The target is large ribosomal subunit protein uL23 from Leuconostoc mesenteroides subsp. mesenteroides. Its site spans strands, helices and loops, with hydrophobic side chains bordered by charged ones.

Target sequence: MDARDIIRRPIITEASMAQTERKRYVFEVDTRATKPEIKKAIEEIFEVKVSGLNTANVRGKKKRQGRYVGYTRKLKKATVTLSKDSKDIQIFNEG

Starting minibinder, 87 residues: SEELERRKREFRRRLYRLYRLFKRKYGDKPSPKAYRKFYFNTLFLMGESFKGLKEAKEIIEKFYKKLPYPDMSPEEIFEIVDEVLNQ

Structure prediction before any mutation:
Amino acid sequence: MDARDIIRRPIITEASMAQTERKRYVFEVDTRATKPEIKKAIEEIFEVKVSGLNTANVRGKKKRQGRYVGYTRKLKKATVTLSKDSKDIQIFNEG
Amino acid sequence: SEELERRKREFRRRLYRLYRLFKRKYGDKPSPKAYRKFYFNTLFLMGESFKGLKEAKEIIEKFYKKLPYPDMSPEEIFEIVDEVLNQ
């Protein structure tokens, strides 16, 4: 599975942004992706070193369409911990 | 609010600097990997720029709605940034 298909987007909340100070980053990933695939994809995309990885499946959001109530697609959440020697994923200060 | 408008100006300045670095490094035909990096950095910068505001959750949701995939060009991202921040 292509890394572009595995790592969908970062999850950005006040909670997840607080975790980045501890080298932890939260991503939405493909539900079929395995931990080794997620680790490899992150390391390739951001050129970083991953020391830890936790995943959790998250129930889809409730969605209303007229009288219908349905659920959006279930997603997988990956919390990536970078090694202490690794550079950060954020590159705001790159020259 | 005044605080929100200040945060918007800071975000735009930092994003434009990131864009200039991107253009200098990758030119006119960036790889899909380069586009993905810029997209991710834009979202992280947004989160950092607006954290702590009452409006942060709303702004993040607007961005997620309009930035569905990381294959967008920086120019397309800028159009969406302007759209979201001018509302």

The binder's helix 2 makes most of the contacts, facing target Pro10, Phe27 and their neighbors, with further contacts from helices 1 and 3 and a loop. All structures and binding changes here are computed, and none is confirmed by measurement.

The first design carries p.Leu43Met in helix 2, where leucine rests against target Pro10. What it produces is essentially unaltered predicted binding. Methionine keeps that contact, probably because it is similarly hydrophobic and close in size. The starting design remains the running best.

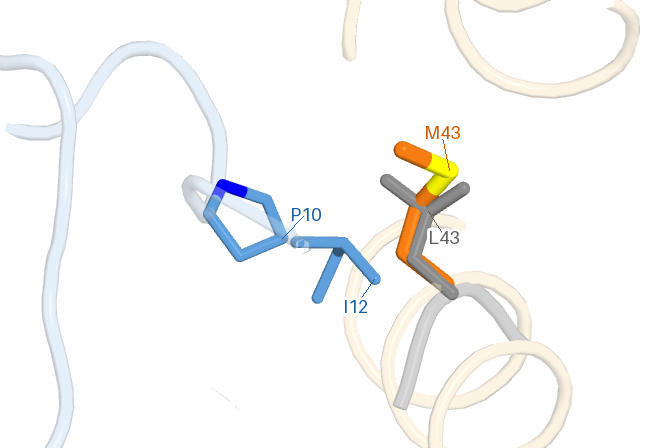
The p.Leu43Met edit, with the old side chain in gray, the new one in orange, and target Pro10 and Ile12 in blue. Each close-up shows one of several predicted models, with close polar atoms joined by dashes; the discussion ignores those that don't recur across predictions.

The edit p.Arg14Glu reverses the charge of a helix 1 residue with no steady target contact. It is predicted to be neutral for binding and is not kept. Glutamate finds no partner either, suggesting that charge matters little here.

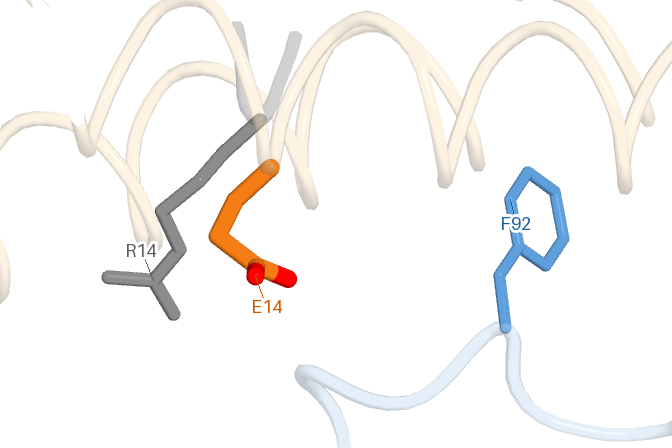
The p.Arg14Glu edit, with target Phe92.

In p.Glu48Arg, arginine replaces a helix 2 glutamate lying against target Phe92. The resulting design is modelled as a tighter binder than the running best and takes its place. Arginine lies against target Gln90, while binder Leu18 picks up target Phe92. Its longer side chain may reach this target loop more comfortably.

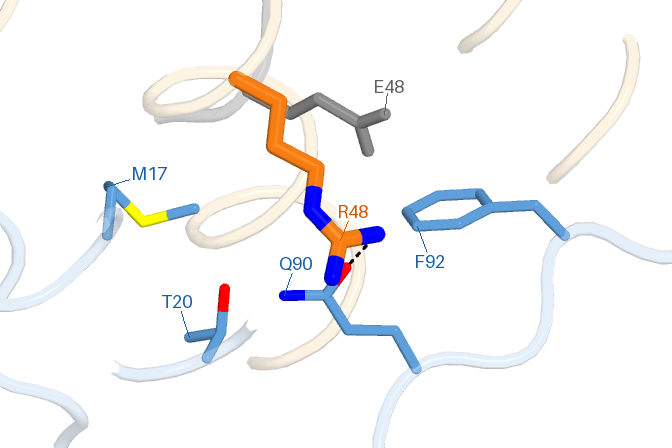
The p.Glu48Arg edit, with target Met17, Thr20, Gln90 and Phe92.

Next, p.Lys51Tyr replaces a loop lysine that forms a salt bridge with target Glu21. Predicted target engagement is greatly reduced, and the edit is dropped. The binder can no longer be placed reliably. Lost charge or a poorly accommodated ring could be responsible, but there are no dependable contacts to tell which.

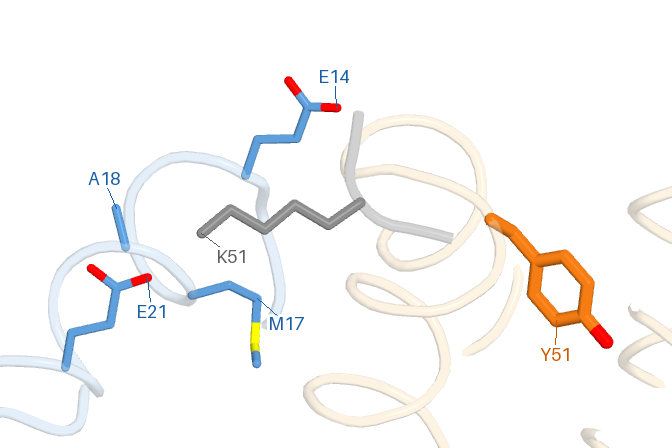
The p.Lys51Tyr variant laid onto the earlier pose, with target Glu14, Met17, Ala18 and Glu21.

The edit p.Glu83Lys reverses a charge in helix 4, away from the interface. The prediction is a better binder, so the running best now holds Arg48 and Lys83. Lysine makes no steady target contact either, and the contacts do not explain the gain.

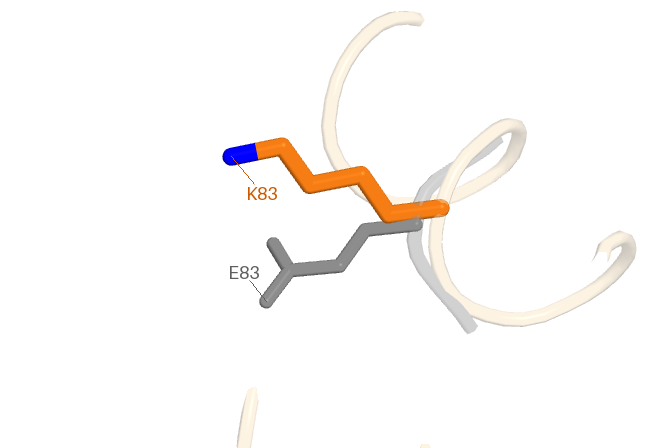
The p.Glu83Lys edit, with no target residue near enough to draw.

With p.Phe44Ile, the change falls on a helix 2 ring nestled among target Pro10, Ile12, Tyr25, Phe27, Ile89 and Gln90. It produces much weaker predicted binding and is rejected. Isoleucine reaches only Tyr25 and Gln90 of that group, so it probably underfills the hydrophobic pocket. A new salt bridge from binder Arg17 to target Glu94 does not compensate.

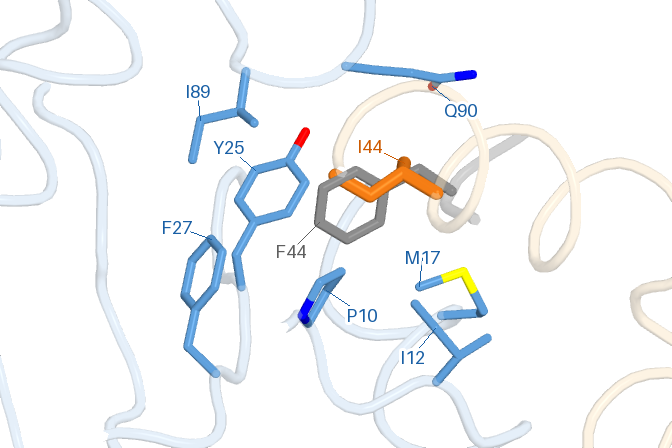
The p.Phe44Ile edit, with target residues including Pro10, Ile12, Tyr25, Phe27 and Gln90.

The edit p.Arg48Glu restores the original glutamate. In the current model, the arginine lies against target Met17 and hydrogen-bonds to target Asn93. The reversal is computed to be unfavorable for binding, so arginine stays. Glutamate only grazes target Met17 and Gln90. Both directions of this swap favor arginine, plausibly for its reach, although its partners vary between models.

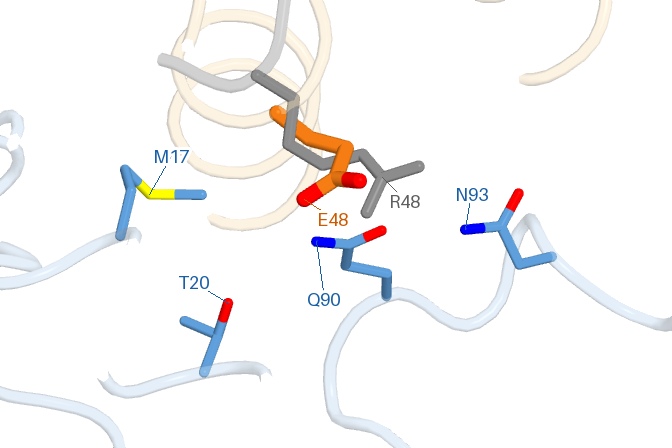
The p.Arg48Glu edit, with target Met17, Thr20, Gln90 and Asn93.

Now p.Lys51Tyr is evaluated with binder Lys83 present, again replacing the partner of target Glu21. The result is a far looser predicted binder than the running best, and it is discarded. Once more no trustworthy placement emerges, suggesting a difficulty independent of the helix 4 charge.

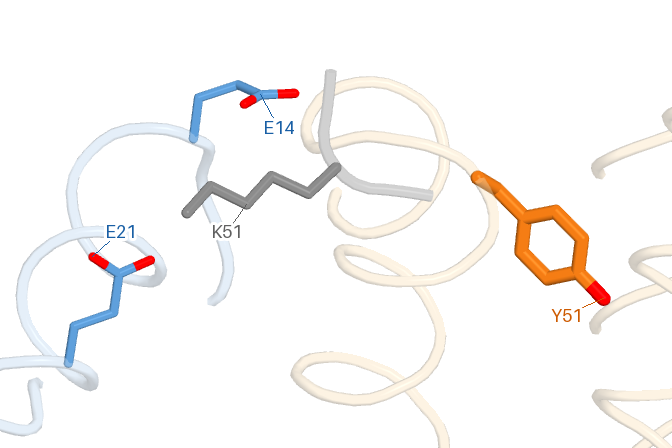
The p.Lys51Tyr variant laid onto the earlier pose, with target Glu14 and Glu21.

In p.Asn41Phe, the outgoing helix 2 asparagine hydrogen-bonds to the backbone of target Ile89 and Ile91 and also leans on the latter. Modelled engagement falls sharply, so asparagine is retained. Phenylalanine touches target Phe92, the binder shifts, and binder Phe40 loses target Ile7. The likely cause is that a nonpolar ring cannot replace the amide's hydrogen bonds.

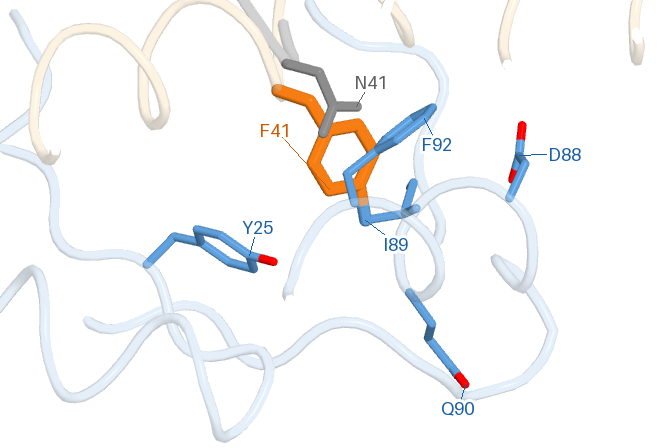
The p.Asn41Phe edit, with the old binder laid onto the new pose beside target Tyr25, Asp88, Ile89, Gln90 and Phe92.

The edit p.Arg17Ser shortens a helix 1 side chain that touches target Gly95. The prediction is a neutral change, and the running best stands. Serine has no steady partner, so the original contact probably contributes little.

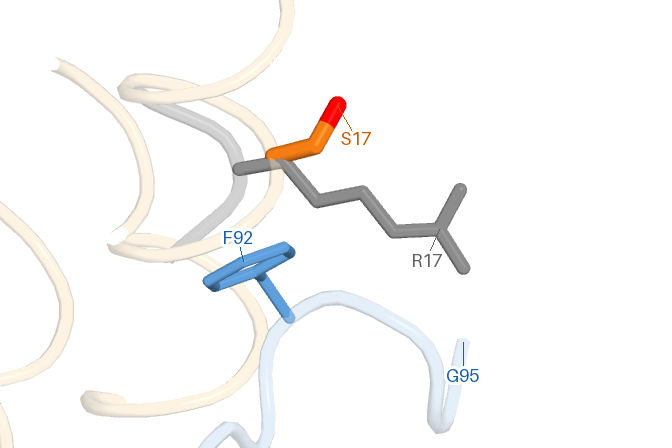
The p.Arg17Ser edit, with target Phe92 and Gly95.

Also in helix 1, p.Arg14Met replaces an arginine with no lasting hold on the target. What it produces is weaker predicted binding, and it is set aside. Methionine meets target Phe92, but hydrogen bonds vanish from binder Asn41 to target Ile89 and from binder Arg48 to target Asn93. Since glutamate is tolerated here, disturbance of the target loop is a likelier cause than the missing positive charge.

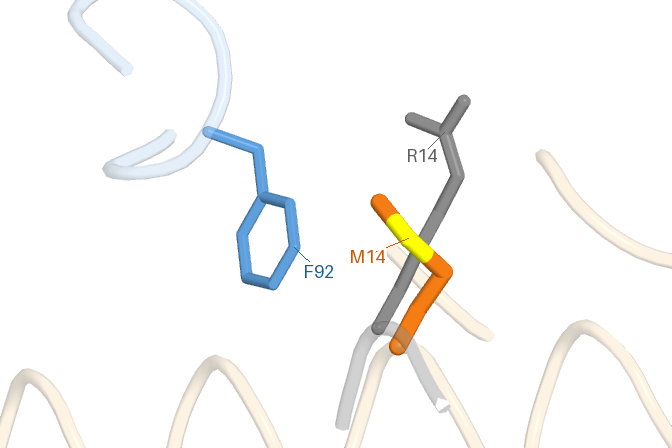
The p.Arg14Met edit, with target Phe92.

In helix 3, p.Ile60Val trims a side chain resting on target Ile12. It is computed to be neutral for binding and is not adopted. Valine keeps the contact, so the extra carbon appears dispensable.

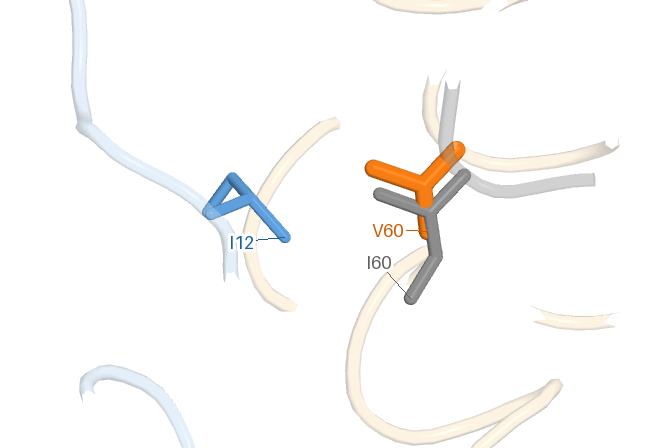
The p.Ile60Val edit, with target Ile12.

The design with p.Phe44Val revisits the ring enclosed by target Pro10, Ile12, Tyr25, Phe27, Ile89 and Gln90. It is expected to bind far more loosely than the running best and is dropped. No reliable binding arrangement is found. Like isoleucine, valine is branched and smaller than phenylalanine, supporting the inference that this pocket needs the ring's size and shape.

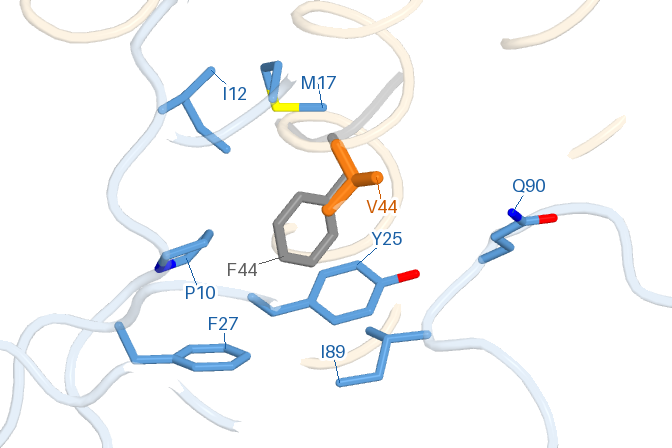
The p.Phe44Val edit, with target residues including Pro10, Ile12, Tyr25, Phe27 and Ile89.

Next door, p.Leu43Trp replaces a leucine now touching target Pro10 and Ile12. Predicted engagement is greatly reduced, so leucine stays. The variant's position on the target is uncertain. Given that methionine is tolerated, tryptophan is probably too bulky and rigid for this space.

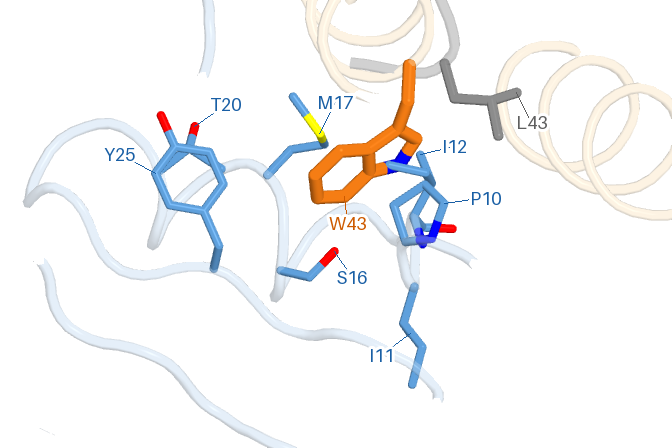
The p.Leu43Trp variant laid onto the earlier pose, with target residues including Pro10, Ile12, Met17 and Tyr25.

The edit p.Tyr39His replaces a helix 2 tyrosine that hydrogen-bonds to target Arg9. The prediction is a better binder, which becomes the running best. Histidine has no steady target contact, but salt bridges appear from binder Glu61 to target Arg9 and from binder Lys25 to target Glu47. Those from binder Lys33 to target Glu47 and binder Lys51 to target Glu21 disappear. The smaller ring may leave target Arg9 free to take a charged partner.

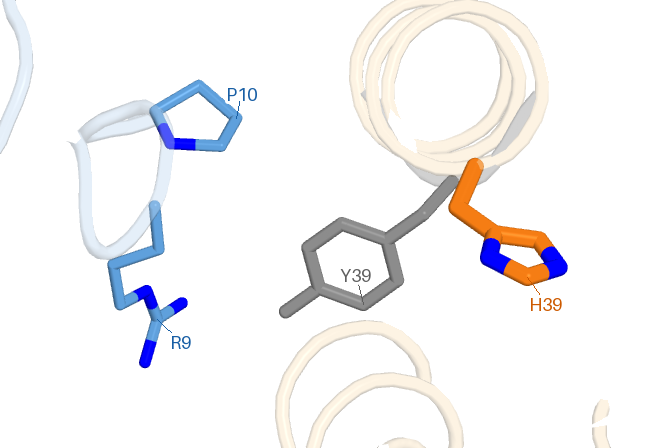
The p.Tyr39His edit, with target Arg9 and Pro10.

In helix 3, p.Lys66Glu reverses the charge of a residue without a steady target partner. It produces much weaker predicted binding and is rejected. Glutamate has no partner either, yet binder Lys25 and Lys37 lose their salt bridges to target Glu47, and binder Asn41 loses its hydrogen bond to target Ile89. The effect seems indirect, and the contacts do not show how it arises.

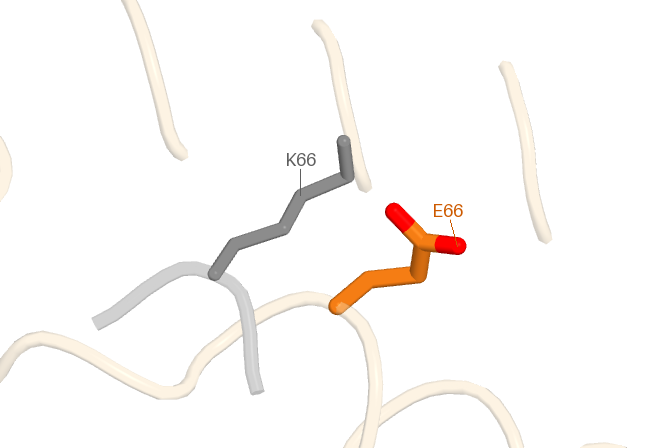
The p.Lys66Glu edit, with the old binder laid onto the new pose and no target residue near enough to draw.

The best design overall carries p.Tyr39His + p.Glu48Arg + p.Glu83Lys. Its interface is modelled with confidence, and it is predicted to bind far better than the start.

Final sequence: SEELERRKREFRRRLYRLYRLFKRKYGDKPSPKAYRKFHFNTLFLMGRSFKGLKEAKEIIEKFYKKLPYPDMSPEEIFEIVDKVLNQ

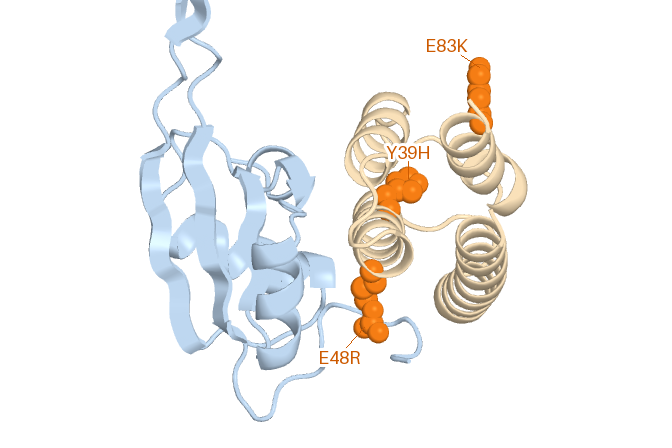
The final complex, with the target in pale blue, the binder in pale orange and the changed side chains as orange spheres.

The predictions favor an interface carried by binder helix 2. They prefer an aromatic ring at position 44 in the hydrophobic pocket, a medium-sized hydrophobic side chain at 43, an amide at 41 to bond with the target backbone, and arginine over glutamate at 48. Binder Phe40 and Arg36 also make persistent contacts, although neither is tested. Histidine is favored over tyrosine at binder position 39, as is lysine over glutamate at 83, while either isoleucine or valine serves at 60.

In the binder, the predictions disfavor smaller branched residues at 44, tryptophan at 43, phenylalanine at 41, methionine at 14 and glutamate at 66. They also disfavor tyrosine at 51, probably for more than its lost salt bridge, since the best design does without that bridge too.